# Designing a helical minibinder against a bacterial isochorismatase

The target is a bacterial isochorismatase, though the sequence shown may cover only part of the protein. Its binding site combines helices and loops, offering hydrophobic side chains, exposed backbone and several charged groups to an 82-residue binder with two helices.

Target sequence: MAIPRIASYPLPTAADMPANKVGWTPDPARAVLLVHDMQQYFVDFYDSTQAPVPELLANIKKLIVRCRALGIPVAYTAQPGNQDPKDRALLTDFWGTGLVADPAITDIVAELAPAPIDTVFTKWRYSAFKRSNFESWIKDAGRDQLIICGVYAHIGCLSTALEAFMLDIQPFLVGDALGDFSRDEHLMALNYAAGRCARVATLADMLGALPLPALTPALVRLDVAAQMQLSPDELFDDDNLLLLGLDSIRLMALVERWRALGAEASFVDLAETPTLAAWTSRLCGQREPAHA

Starting binder: SDDDDEEEAEEQIRELEAALEAMQKMFKEEYDALAKSSDDSEDSEEKMKKLMEQMEQFEAYFERRMKQLKRQRDRIRARKAQ

All structures and all judgments of binding here come from computation, not measurement. Each design is built from the best design so far and compared with it, and edits always refer to binder residues.

## The binder's face toward target S248 and F267

If we swap in M23→W/F58→I/R64→N/R65→F, does the binder hold the target any differently?

Result: Yes, its predicted hold is far weaker, and the edits are dropped. In the starting binder, M23 on helix 1 rests against target S248 and F267. On helix 2, F58 meets target P116, S248, I249 and M252, R64 grazes D107, and R65 hydrogen-bonds to the A110 backbone. The variant has no reliable pose. Crowding by tryptophan, lost aromatic packing and a lost hydrogen bond are all plausible causes, but none is isolated.

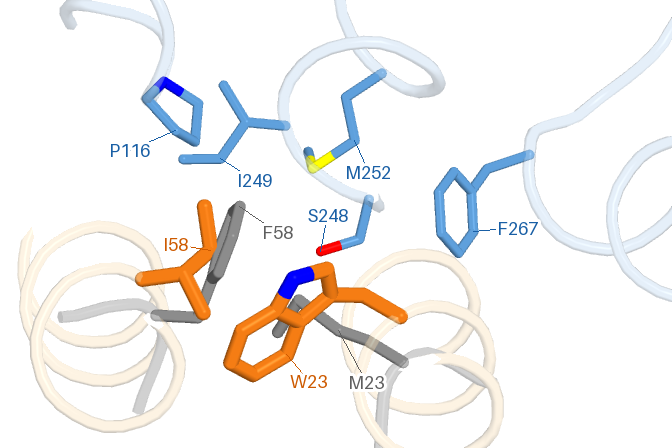
F58→I and M23→W, laid onto the earlier pose near target P116, S248, I249, M252 and F267, with old side chains gray, new ones orange and target residues blue. Dashes in these pictures mark polar contacts in a single prediction; the description keeps to bonds found in a majority of the models.

Would M23→K help or hurt the binder's grip?

Result: It is predicted to weaken the grip, so methionine stays. The variant cannot be placed on the target with confidence. Lysine is long like methionine but charged, and burying that charge beside target S248 and F267 is probably costly.

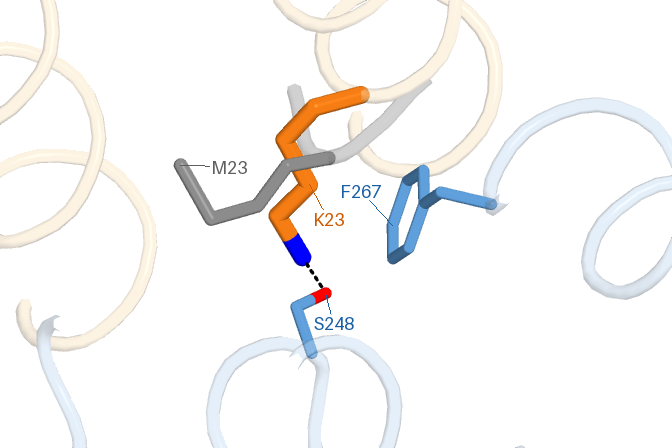
M23→K beside target S248 and F267.

What binding outcome is expected for M26→I/Q57→F/F58→Y/R65→F?

Result: Binding is likely impaired, and the set is discarded. Binder M26 lies against target L242, S248 and F267, while Q57 only brushes I249. Again the pose is uncertain. Branched isoleucine may fit less readily than flexible methionine, or tyrosine may push a hydroxyl into a hydrophobic patch. Both this design and the first alter F58 and R65, which makes those positions suspects without convicting either.

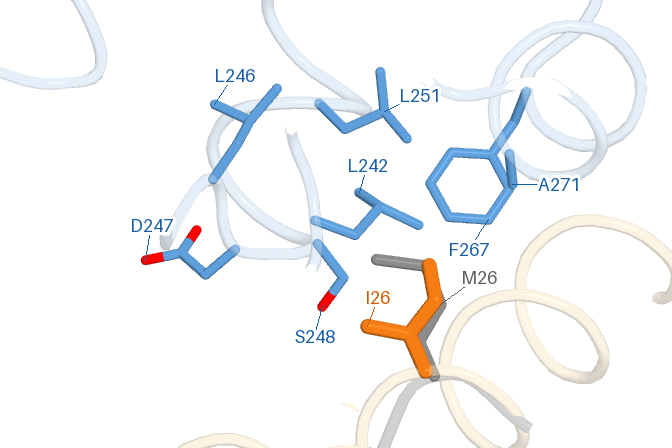
M26→I, laid onto the earlier pose among target residues including L242, S248, L251 and F267.

## Along helix 1

Is A19→I predicted to be affinity-enhancing, affinity-reducing or neutral?

Result: Affinity-enhancing in the model, and the edit is kept. Alanine hardly reaches target F267 and V268, whereas isoleucine packs against F267. The larger hydrophobic side chain probably fills space beside the aromatic ring.

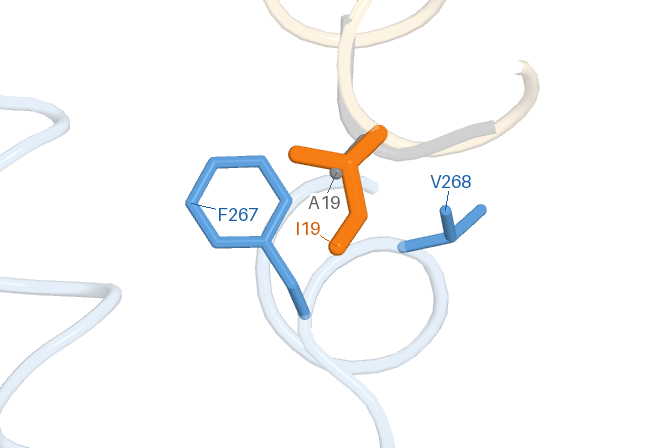
A19→I beside target F267 and V268.

Would E11→A be a gain or a loss for binding?

Result: Neither, by prediction, and E11 stays. Neither side chain makes lasting contact with the target. The hydrogen bond from binder R75 to target Q40 disappears elsewhere, with no evident cost.

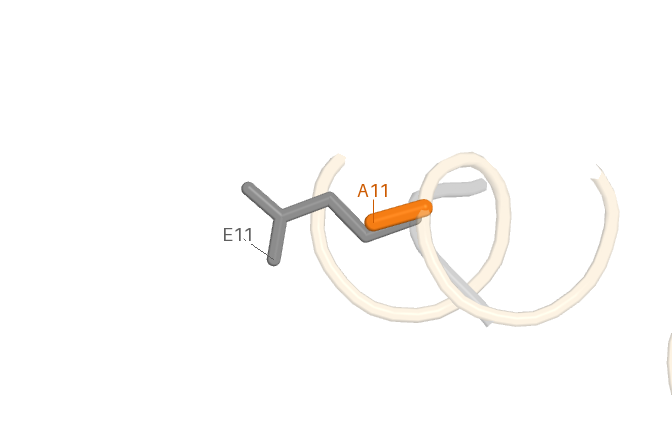
E11→A, with no target residue close enough to be drawn.

Say we engineer M23→S into the binder: gain, loss or no real change?

Result: A large predicted gain, and this becomes the best design so far. Methionine's packing against target S248 and F267 gives way to a hydrogen bond from serine to S248. Other binder residues gain contacts too: I19 and Y61 with target M252, and M26 with A271.

A small side chain may let both helices settle closer while its hydroxyl finds a partner. That would also fit the weaker predictions for lysine and for the design containing tryptophan, since neither is small.

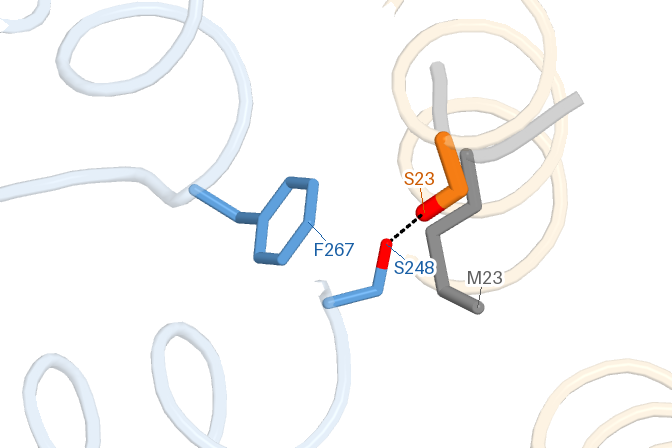
M23→S beside target S248 and F267.

If we swap in E30→Q, does the binder hold on any differently?

Result: Yes, it is predicted to hold better, and the edit carries forward. Glutamate merely skirts target L242, L243 and G245. Glutamine packs against L242 and hydrogen-bonds to the backbone of L242 and L246. Its neutral amide can donate hydrogen bonds to backbone carbonyls, which a charged glutamate cannot, and this probably explains the gain. Elsewhere, binder A22 picks up target V268 and S23 picks up F267, while I19 lets go of M252.

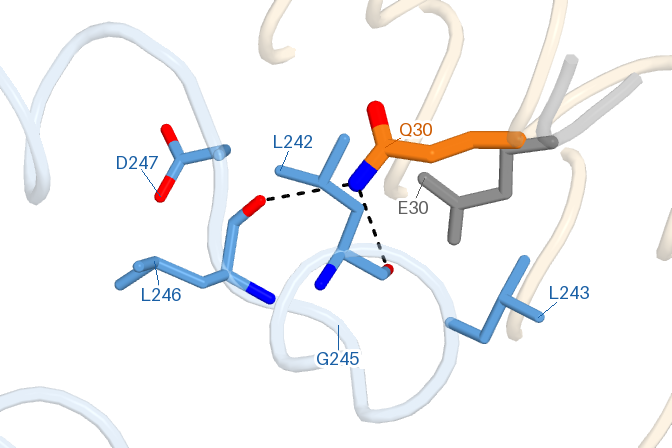
E30→Q beside target L242, L243, G245, L246 and D247.

Would S37→A help or hurt the grip?

Result: Binding is expected to hold steady, and serine stays. Alanine generally suits helices, but neither residue keeps contact with the target here.

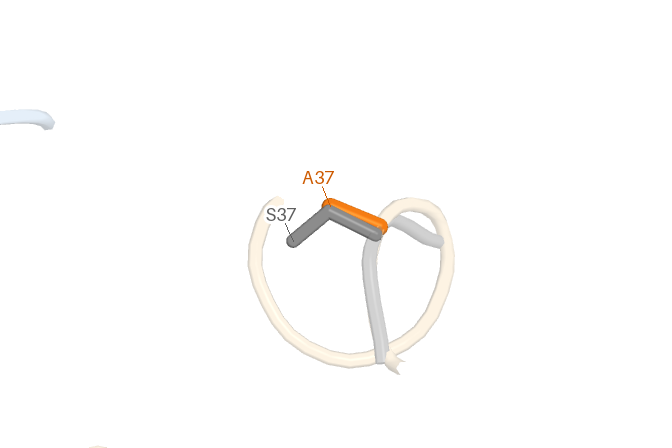
S37→A, with no target residue near enough to be shown.

## Helix 2 and the margins of the interface

What is the expected outcome of E29→I/K36→A/E59→M/Q72→H?

Result: Binding is likely improved, and all four edits are kept. On helix 2, Q72 by now only grazes target A110 and E111, whereas histidine packs against A110. Position 29 stays at the fringe near target L242 and L243, and positions 36 and 59 have no stable target contact before or after.

Binder R75 gains packing with target Q40 and a salt bridge with D44, and M26 reaches D247, while S23 loses F267. The histidine ring may steady this end of helix 2, but the credit belongs to the set as a whole.

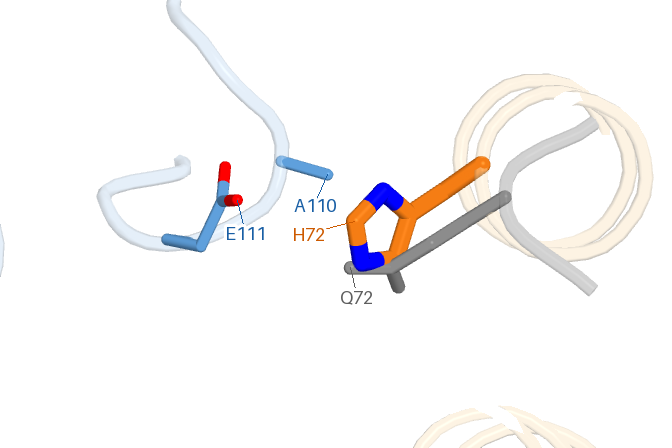
Q72→H beside target A110 and E111.

Does I19→M count as affinity-enhancing, affinity-reducing or neutral?

Result: Neutral in the prediction, so isoleucine stays. Methionine keeps the contact with target F267 and also reaches M252, without a clear benefit. Covering F267 with a sizeable hydrophobic side chain seems to matter more than its exact shape.

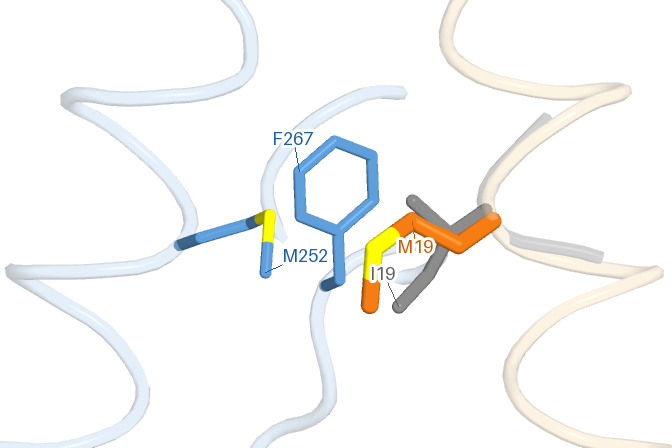
I19→M beside target M252 and F267.

Would R71→P be a gain or a loss?

Result: Neither is predicted, and arginine stays. R71 packs against target P103 and A104 and forms a salt bridge with D107. Proline keeps none of this, and binder R75 also loses target Q40 and D44. Since proline tends to disrupt helices as well, the contacts do not explain the unchanged outcome. These exposed interactions may contribute little.

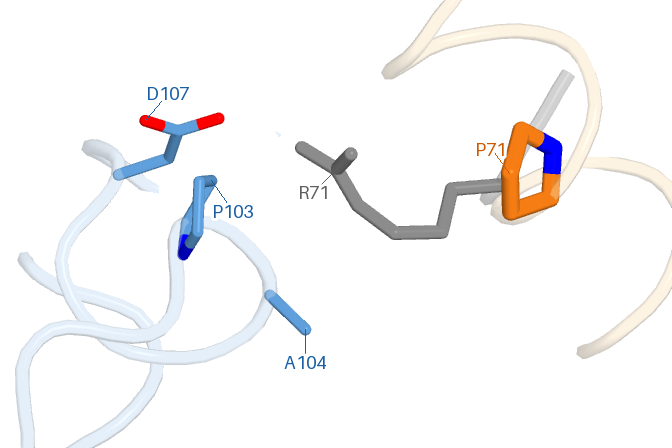
R71→P near target P103, A104 and D107.

Say we make Y61→F: gain, loss or no real change in binding?

Result: No real change is computed, and tyrosine stays. Both rings rest against target P116 and M252, suggesting that the hydroxyl is dispensable. Binder M26 loses its contact with target D247 at no apparent cost.

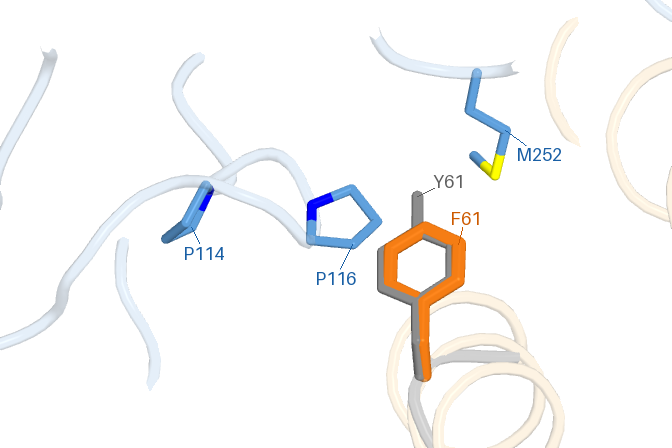
Y61→F beside target P114, P116 and M252.

If we swap in F27→H/K28→Q/L34→I/Q54→N, does the hold change?

Result: Not really; predicted binding is much as before, and the set is not adopted. The three helix 1 positions have no consistent target contact with either side chain. On helix 2, the shorter asparagine at 54 still packs against target D247, as glutamine does, so the interface is little altered.

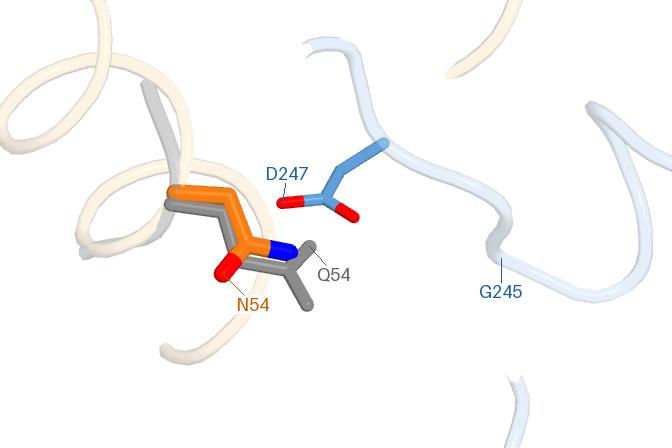
Q54→N near target G245 and D247.

Would Q68→Y help or hurt the binder's grip?

Result: It is expected to weaken binding, so glutamine stays. Binder Q68 hydrogen-bonds to the backbone of target I108 and packs against A110. Tyrosine gives up both and leans on D107 instead. Its bulky ring probably cannot place a polar group where the loop backbone needs one.

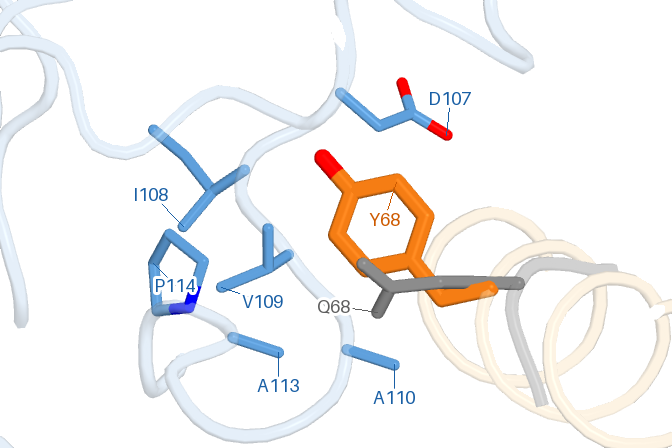
Q68→Y beside the target loop containing D107, I108, V109 and A110.

## The assembled interface

The best design overall carries A19→I/M23→S/E29→I/E30→Q/K36→A/E59→M/Q72→H. It is predicted to bind far better than the starting binder, and its modelled interface is confident.

Final binder: SDDDDEEEAEEQIRELEAILEASQKMFKIQYDALAASSDDSEDSEEKMKKLMEQMEQFMAYFERRMKQLKRHRDRIRARKAQ

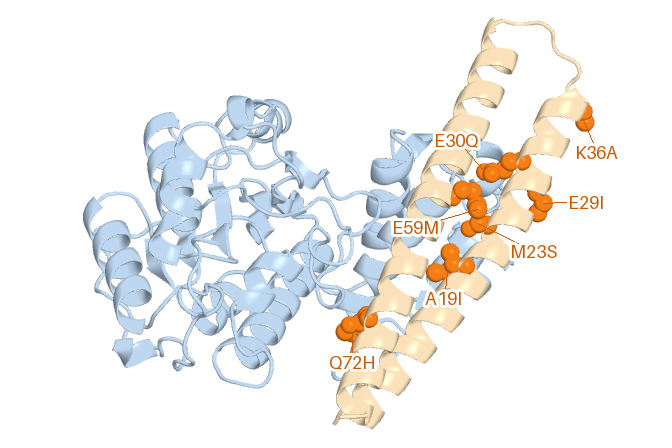
The whole final complex, with the target pale blue, the binder pale orange and side chains that differ from the start as orange spheres.

The predictions favor a hydrophobic center with well-placed, neutral hydrogen-bonding groups. On helix 1, they favor isoleucine or methionine at 19 against target F267, a small serine at 23 for target S248, and glutamine at 30 for the backbone of target L242 and L246. On helix 2, they favor glutamine at 68 for the target I108 backbone and accept either tyrosine or phenylalanine at 61 against target P116 and M252.

Binder M26 and F58 pack widely across the center and, like R65, are prudent to keep, although they are only ever changed in groups. H72 against target A110 likewise has only group support. The salt bridges from binder R71 and R75 appear less important, and that from E15 to target R259 is untested.

The predictions argue against long or charged side chains at 23, glutamate at 30 and tyrosine at 68. Edits confined to positions away from the target bring little predicted change.